The nanobody in this run covered a mostly helical surface, rich in aromatic side chains and bordered by loops, on a Vibrio protein containing a bacteriophage T5 Orf172 DNA-binding domain.

Target: MTKESKAEGCIYIILNGTNPNEIKIGLTVDPPQRLKSLFSTSVPAPFIPKKIWYVDDMREAEKIAHCYMDGHRINKKREFFFLVTPSMSHQWAKPDSEMCGFDSADFYIDQYAEVIEEHWSSNGINFKRINVASCFKSKWNN

Starting nanobody: DVQLQASGGGSVQAGGSLRLSCVASQNIDRFFVLGWYRQVPGSQRERVALILGGPISYAGSVEGRFTISRDNAKNSIYLQMNNLKPEDSAVYYCRAGNGRDYWGQGTQVTVSS

Predicted structure:
Amino acid sequence: MTKESKAEGCIYIILNGTNPNEIKIGLTVDPPQRLKSLFSTSVPAPFIPKKIWYVDDMREAEKIAHCYMDGHRINKKREFFFLVTPSMSHQWAKPDSEMCGFDSADFYIDQYAEVIEEHWSSNGINFKRINVASCFKSKWNN
Amino acid sequence: DVQLQASGGGSVQAGGSLRLSCVASQNIDRFFVLGWYRQVPGSQRERVALILGGPISYAGSVEGRFTISRDNAKNSIYLQMNNLKPEDSAVYYCRAGNGRDYWGQGTQVTVSS
């Protein structure tokens, strides 16, 4: 079977600025423009960019990531996910660390990101992590 | 401090089965990360199976043959390994963590053809 519409682009993970247990996993061909539009909308707080990847098939890459995280989907019609589901909320209390709230989110996001990357590799998706801070600093000064 | 004791390794012929166990010194439902990794000498430790909160994932080479599970009452995680192949031979390590990672000491699995 031939895939006729591979489209390279980016996959991103962004964290809800008002809820550290909520992320969005999405795709874009222009991460700076996408994040700029999220900042300038009427949402109560900005989303916080956590991970960005270049991928050589962004639709398949997003589908793979969403499939892996599907059990954490907050609303079946939306692309938002719990880091820790309500049934596992005791794990959010972080018994071996004093991380809490937004600082703790990085730990969970890092674990999910590593597994997502392994799934991409297993499915023949090539990817490269983009440094979030470098992307915004360089692109914004242009 | 948390201690993990891995066991259940051994020698089997190809096509055989083994069940690995890992017993924690504390209640495992406090850990976000529960999993099994394996290592062949000279290679990096590789993921075999993970539970991250809810989602379970497997390395592609073992999917359909291995099953990770947990028993909170026994503070244990397990790896049921079916249809074993010589390339599954390795030292298997259990992992548990929530911020800080804890590792078992390893249990050897050897699959002969």

Numbering runs sequentially along each chain, not by an antibody scheme. All structures and binding outcomes here were computed, and none was measured.

At the start, the binder's Phe32 lay against target Phe107, Tyr108, Gln111 and Tyr112, with Leu52 and Pro55 packed nearby. Binder Arg47 formed a salt bridge with target Glu118.

## Design 1: position 57

Changing serine 57 to threonine gave a predicted loss. This CDR2 serine had only grazed target Tyr68, Val115 and His119. The variant could not be placed reliably, which such light contacts did not explain.

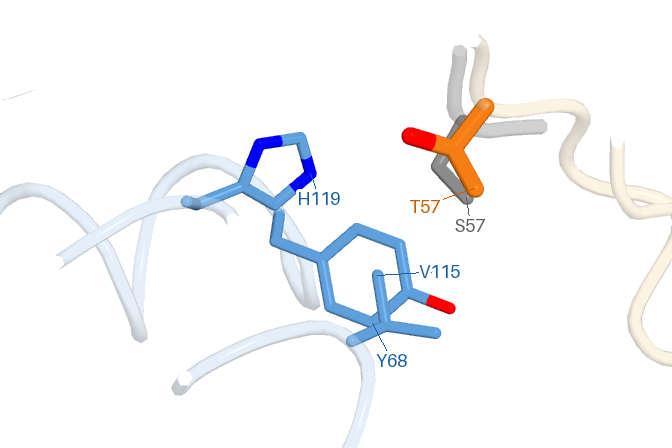
Serine 57 to threonine, with the old side chain gray, the new one orange, and target Tyr68, Val115 and His119 blue. In every panel, a dashed line is a polar contact in that particular model; the text goes by what most predictions agree on, which may be fewer bonds.

## Design 2: position 55

Proline 55 to tyrosine made a poorer predicted binder. The CDR2 proline had nestled against target Tyr68, His72 and Tyr112. No dependable complex emerged with tyrosine, perhaps because it was too large or loosened the loop.

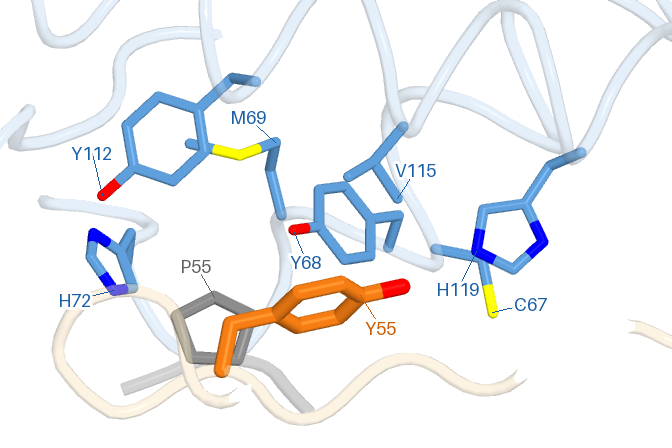
Proline 55 to tyrosine, overlaid on the earlier pose, near target Tyr68, His72 and Tyr112.

## Design 3: positions 31, 32 and 102

Together, phenylalanine 31 to tyrosine, phenylalanine 32 to proline and tyrosine 102 to glycine were computed to be unfavorable. Binder Phe31 had hydrogen-bonded through its backbone to target Gln91, while Tyr102 had no consistent contact. Losing Phe32's aromatic packing could explain the uncertain pose, though no change was isolated.

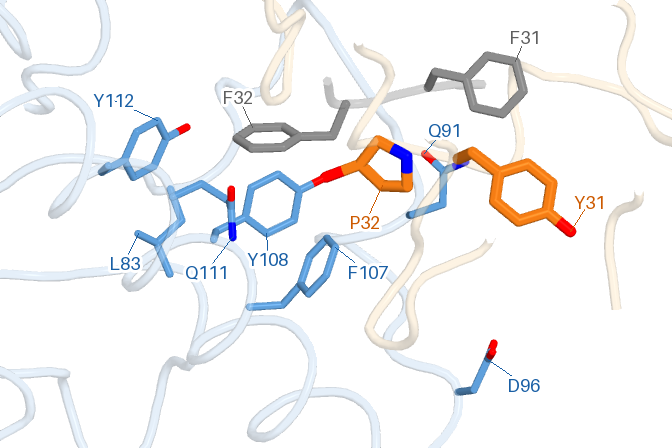
Phenylalanine 32 to proline and phenylalanine 31 to tyrosine, near target Gln91, Phe107 and Tyr108.

## Design 4: position 32

With phenylalanine 32 to leucine, the modelled interface deteriorated. Leucine kept this CDR1 position hydrophobic, yet the binding mode became unclear. The target's Phe107, Tyr108 and Tyr112 probably favored a broad, flat ring.

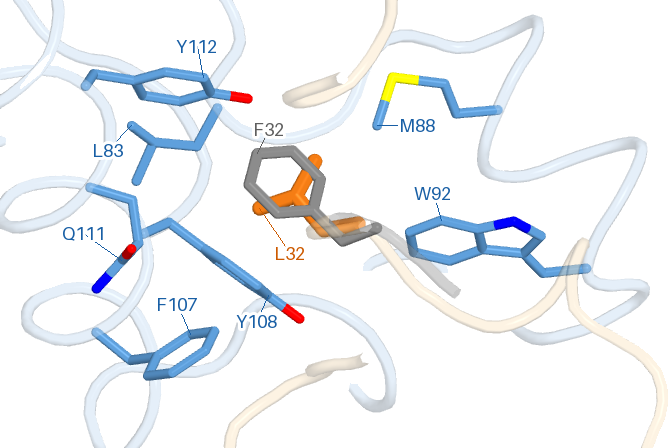
Phenylalanine 32 to leucine, near target Phe107, Tyr108 and Tyr112.

## Design 5: position 28

Isoleucine 28 to leucine brought a predicted loss. The isoleucine, in CDR1, had no lasting contact with the target, so contacts could not explain why the pose became unreliable.

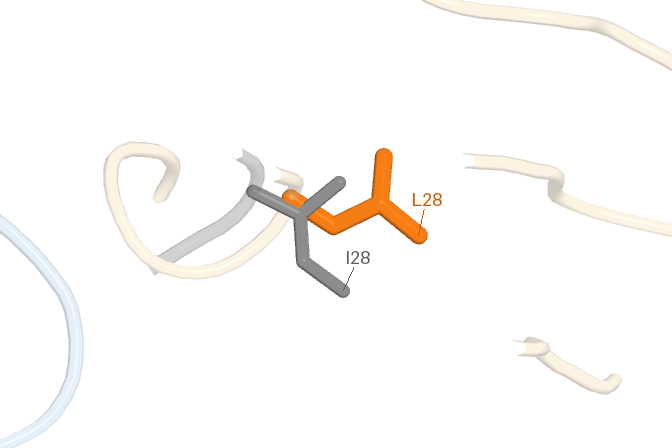
Isoleucine 28 to leucine, with no target residue close enough to draw.

## Design 6: position 52

Leucine 52 to tyrosine was computed to be unfavorable. The CDR2 leucine had rested on target Gln111 and Tyr112. A longer, hydroxyl-tipped ring may not have fitted there, and no convincing complex was found.

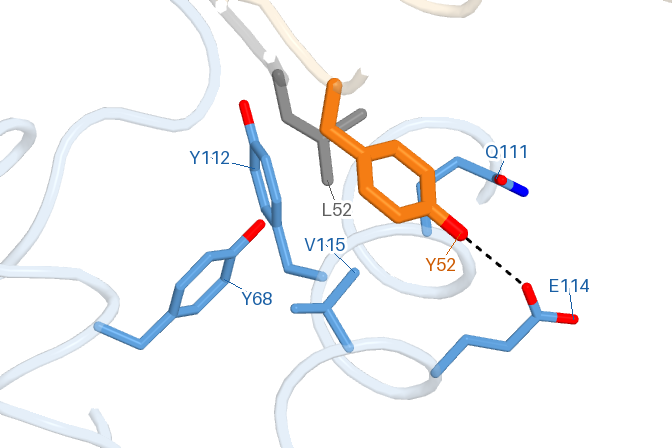
Leucine 52 to tyrosine, near target Gln111, Tyr112 and Val115.

## Design 7: positions 54, 99 and 102

Combining glycine 54 to serine, glycine 99 to methionine and tyrosine 102 to glycine produced a poorer predicted binder. Binder Gly54 had brushed target His72, and Gly99, in CDR3, had brushed Met99 and Phe107. These faint contacts did not explain the doubtful placement.

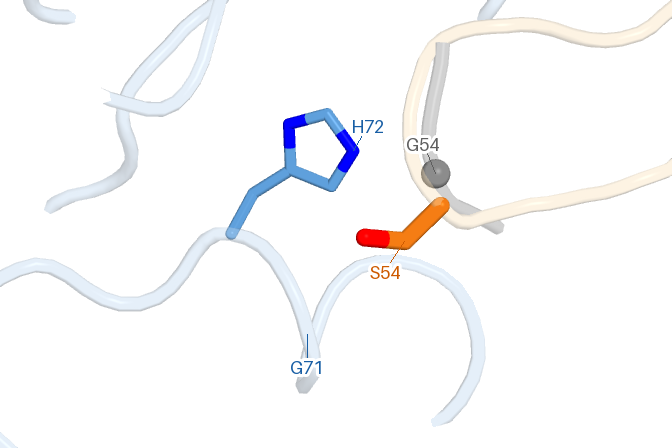
Glycine 54 to serine, beside target Gly71 and His72.

## Design 8: positions 54, 57 and 102

After glycine 54 to aspartate, serine 57 to histidine and tyrosine 102 to histidine, the modelled interface deteriorated. No clear pose remained. Histidine at 57 might have crowded target Tyr68 and His119, but the three effects could not be separated.

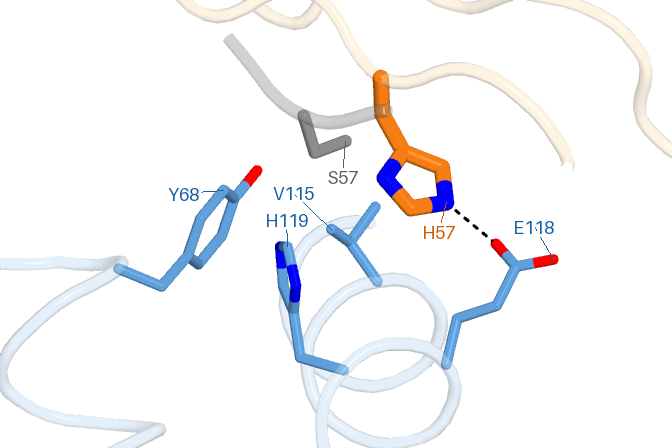
Serine 57 to histidine, near target Tyr68, Val115 and His119.

## Design 9: positions 29, 50 and 99

Aspartate 29 to proline, leucine 50 to phenylalanine and glycine 99 to aspartate added up to a predicted loss. Binder Asp29 had packed against target His90 and made a backbone hydrogen bond to it, while Leu50 had skimmed Val115. The pose became uncertain, possibly because proline constrained CDR1 or the new aspartate sat near acidic target residues.

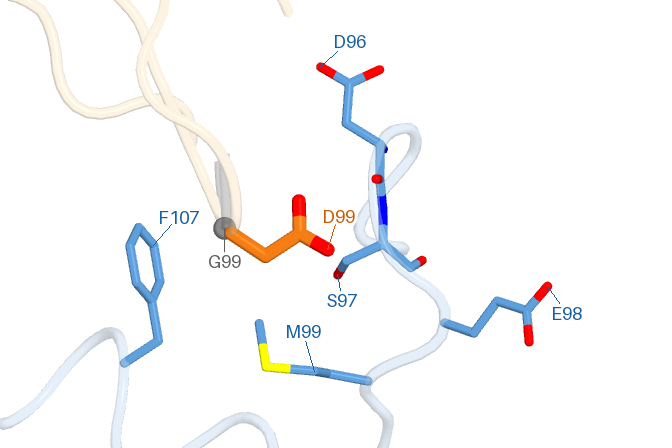
Glycine 99 to aspartate, overlaid on the earlier pose, near target Asp96, Glu98 and Phe107.

## Design 10: position 53

Glycine 53 to asparagine gave a large predicted gain and became the running best. The CDR2 glycine had scarcely reached target Met88 and Gln91. Asparagine packed against His72 and Val84, and hydrogen-bonded to His72, Gln91 and the Thr85 backbone. Its amide, both donor and acceptor, apparently filled an unused polar niche. Binder Phe32 also traded contact with target Phe107 for Val84.

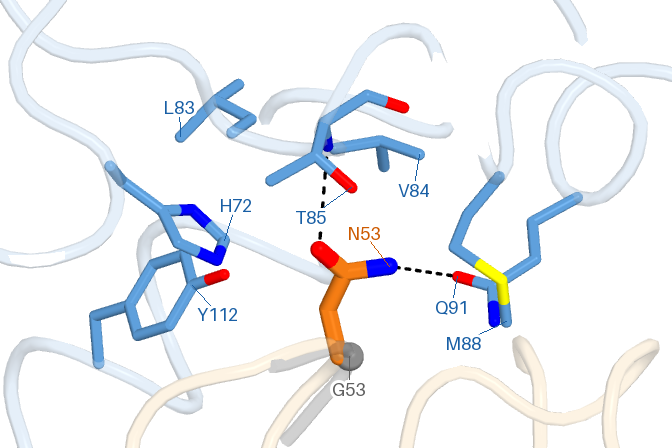
Glycine 53 to asparagine, among target His72, Val84, Thr85 and Gln91.

## Design 11: positions 30, 57 and 59

Arginine 30 to lysine, serine 57 to aspartate and alanine 59 to methionine made a much poorer predicted binder. In the running best, Arg30 formed a salt bridge with target Asp96, and Ala59 had no regular contact. Lysine's shorter reach or aspartate's charge near target Glu118 may have contributed to the unsettled pose.

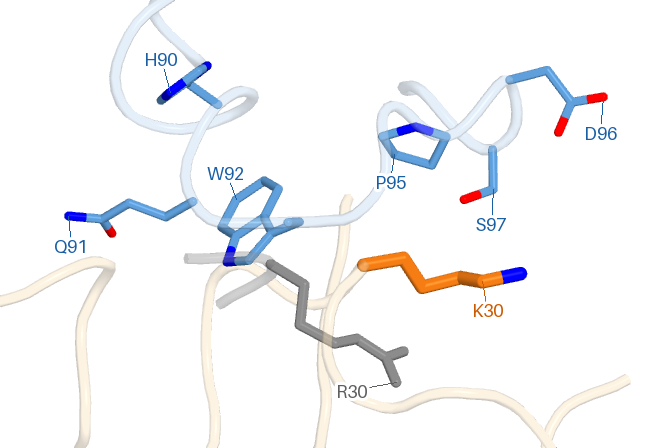
Arginine 30 to lysine, near target Gln91, Trp92 and Asp96.

## Design 12: position 57

Serine 57 to threonine, now alongside Asn53, was computed to be strongly unfavorable. Again the complex could not be modelled with confidence, and serine's slight contacts with target Tyr68, Val115 and His119 offered no explanation.

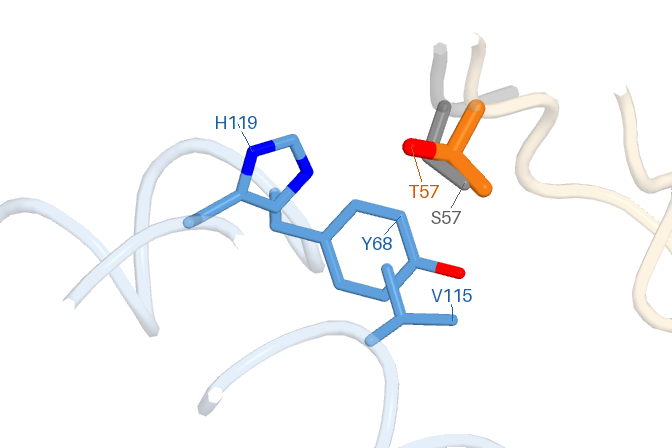
Serine 57 to threonine, near target Tyr68, Val115 and His119.

## Design 13: position 50

With leucine 50 to glycine, the modelled interface deteriorated sharply, leaving no trustworthy pose. The leucine had made only glancing contact with target Val115, so its main job may have been supporting CDR2.

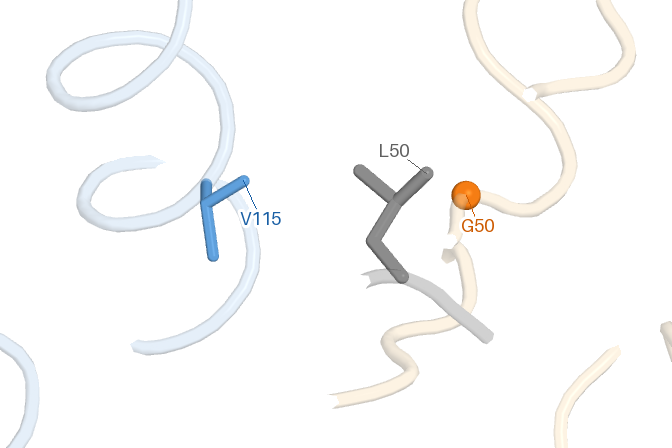
Leucine 50 to glycine, beside target Val115.

## Design 14: positions 54, 57 and 99

Glycine 54 to aspartate, serine 57 to threonine and glycine 99 to arginine made a better predicted binder, and all three joined Asn53 in the running best.

Binder Asp54 packed against target His72, replacing glycine's backbone hydrogen bond. Thr57 went beyond serine's light touch, packing on target Val115 and hydrogen-bonding to His119. Arg99 lay along target Met99 and Phe107, which glycine had only grazed, and hydrogen-bonded to the Asp103 backbone. Its long chain and charged tip plausibly suited this greasy patch with an acidic border.

Elsewhere, binder Arg30 paired with target Glu98 and Phe32 added Met88 and Phe107, while binder Asp29 and Phe31 lost their backbone hydrogen bonds. No single change could take the credit. Thr57 had twice been unfavorable alone, so its effect probably depended on its partners.

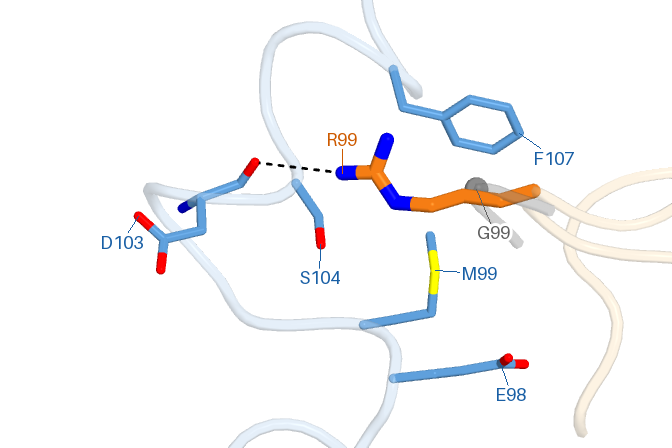
Glycine 99 to arginine, near target Met99, Asp103 and Phe107.

## Design 15: position 50

Leucine 50 to threonine caused a large predicted loss. Threonine had no stable contact with the target. Binder Arg47 gained a salt bridge to target Glu114, but Arg30 lost Glu98, and Phe32 lost Val84 and Met88. This shift suggested that leucine helped position the binder.

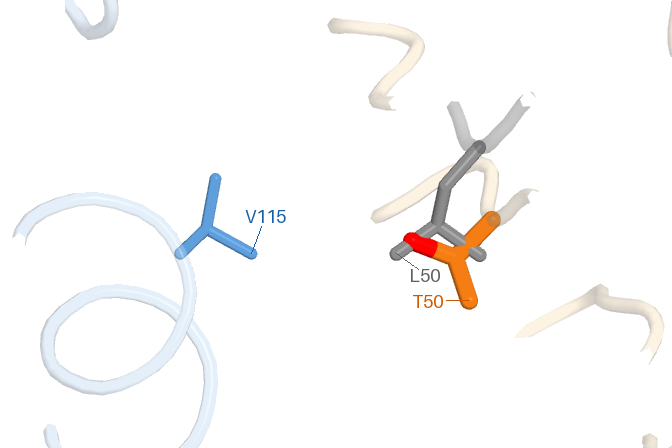
Leucine 50 to threonine, beside target Val115.

## Design 16: positions 29, 32 and 50

Aspartate 29 to leucine, phenylalanine 32 to aspartate and leucine 50 to asparagine were computed to be highly unfavorable together, with no credible pose. Binder Asp29 and Leu50 had been marginal contacts. Putting a charge into Phe32's hydrophobic site was a likely cause, though shrinking Leu50 had also been costly before.

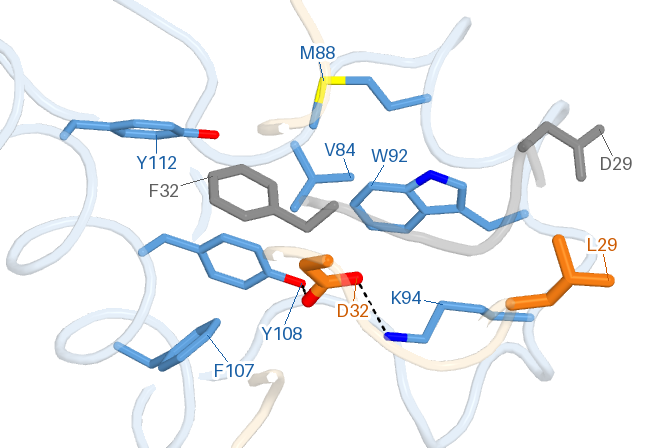
Phenylalanine 32 to aspartate and aspartate 29 to leucine, near target Met88, Phe107 and Tyr108.

## Design 17: positions 30, 98 and 99

Arginine 30 to methionine, asparagine 98 to isoleucine and arginine 99 to tryptophan yielded a far poorer predicted binder. Binder Arg30 and Asn98 had both engaged target Glu98, and Arg99 had bonded to the Asp103 backbone. Hydrophobic replacements presumably broke this polar network, and the placement became doubtful.

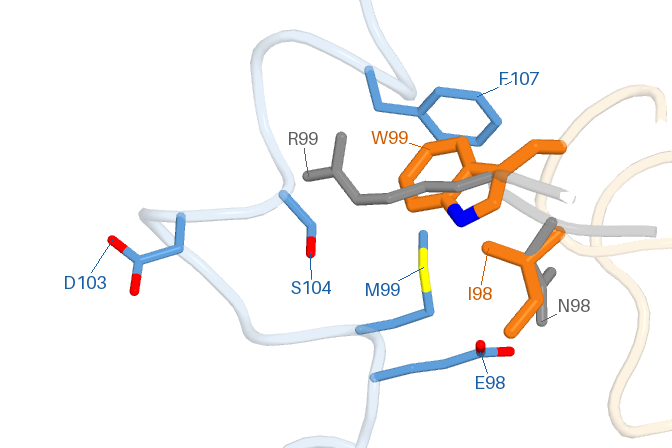
Arginine 99 to tryptophan and asparagine 98 to isoleucine, overlaid on the earlier pose, near target Glu98, Met99 and Asp103.

## Design 18: position 32

Phenylalanine 32 to lysine led to a steep predicted loss and an unresolved pose. The ring had been surrounded by target Val84, Met88, Phe107, Tyr108, Gln111 and Tyr112, a largely nonpolar setting that probably suited a flexible, charged chain poorly.

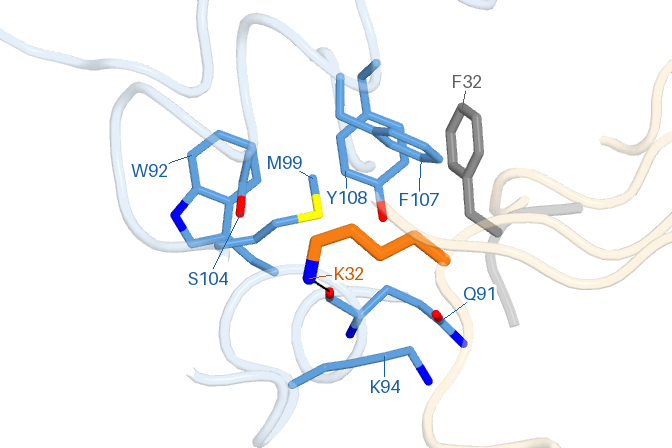
Phenylalanine 32 to lysine, near target Trp92, Phe107 and Tyr108.

## What the predictions favor

Design 14 was the best overall, carrying Asn53, Asp54, Thr57 and Arg99. Its interface was modelled with confidence, and it was a far better predicted binder than the start.

Final nanobody: DVQLQASGGGSVQAGGSLRLSCVASQNIDRFFVLGWYRQVPGSQRERVALILNDPITYAGSVEGRFTISRDNAKNSIYLQMNNLKPEDSAVYYCRAGNRRDYWGQGTQVTVSS

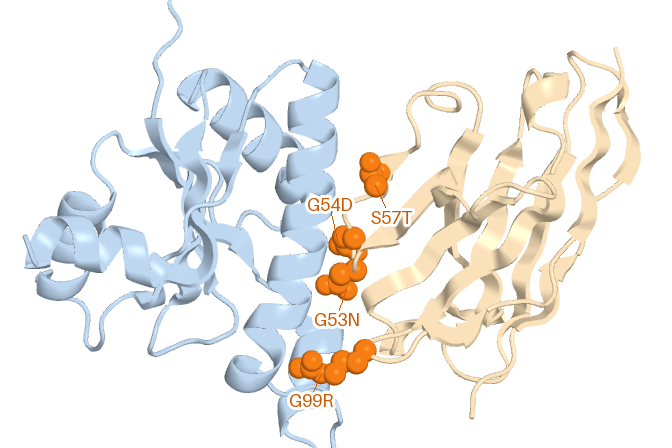
The final complex, with the target pale blue, the binder pale orange and the changed side chains as orange spheres.

The predictions favored an aromatic ring at binder position 32 against the target's Phe107, Tyr108 and Tyr112, flanked by compact Leu52 and Pro55. The clearest single gain came from a small amide at 53, reaching target His72, Val84 and Thr85. Asp54, Thr57 and Arg99 were favored as a set.

Around that core, the models favored polar partners for the target's acidic edges: Arg30 and Asn98 for Glu98, and Arg47 for Glu118, although their separate contributions were not tested. Changes to avoid, on these predictions, were replacing the ring at 32, putting tyrosine at 52 or 55, making 30, 98 and 99 hydrophobic together, and shrinking Leu50, however little it touched the target.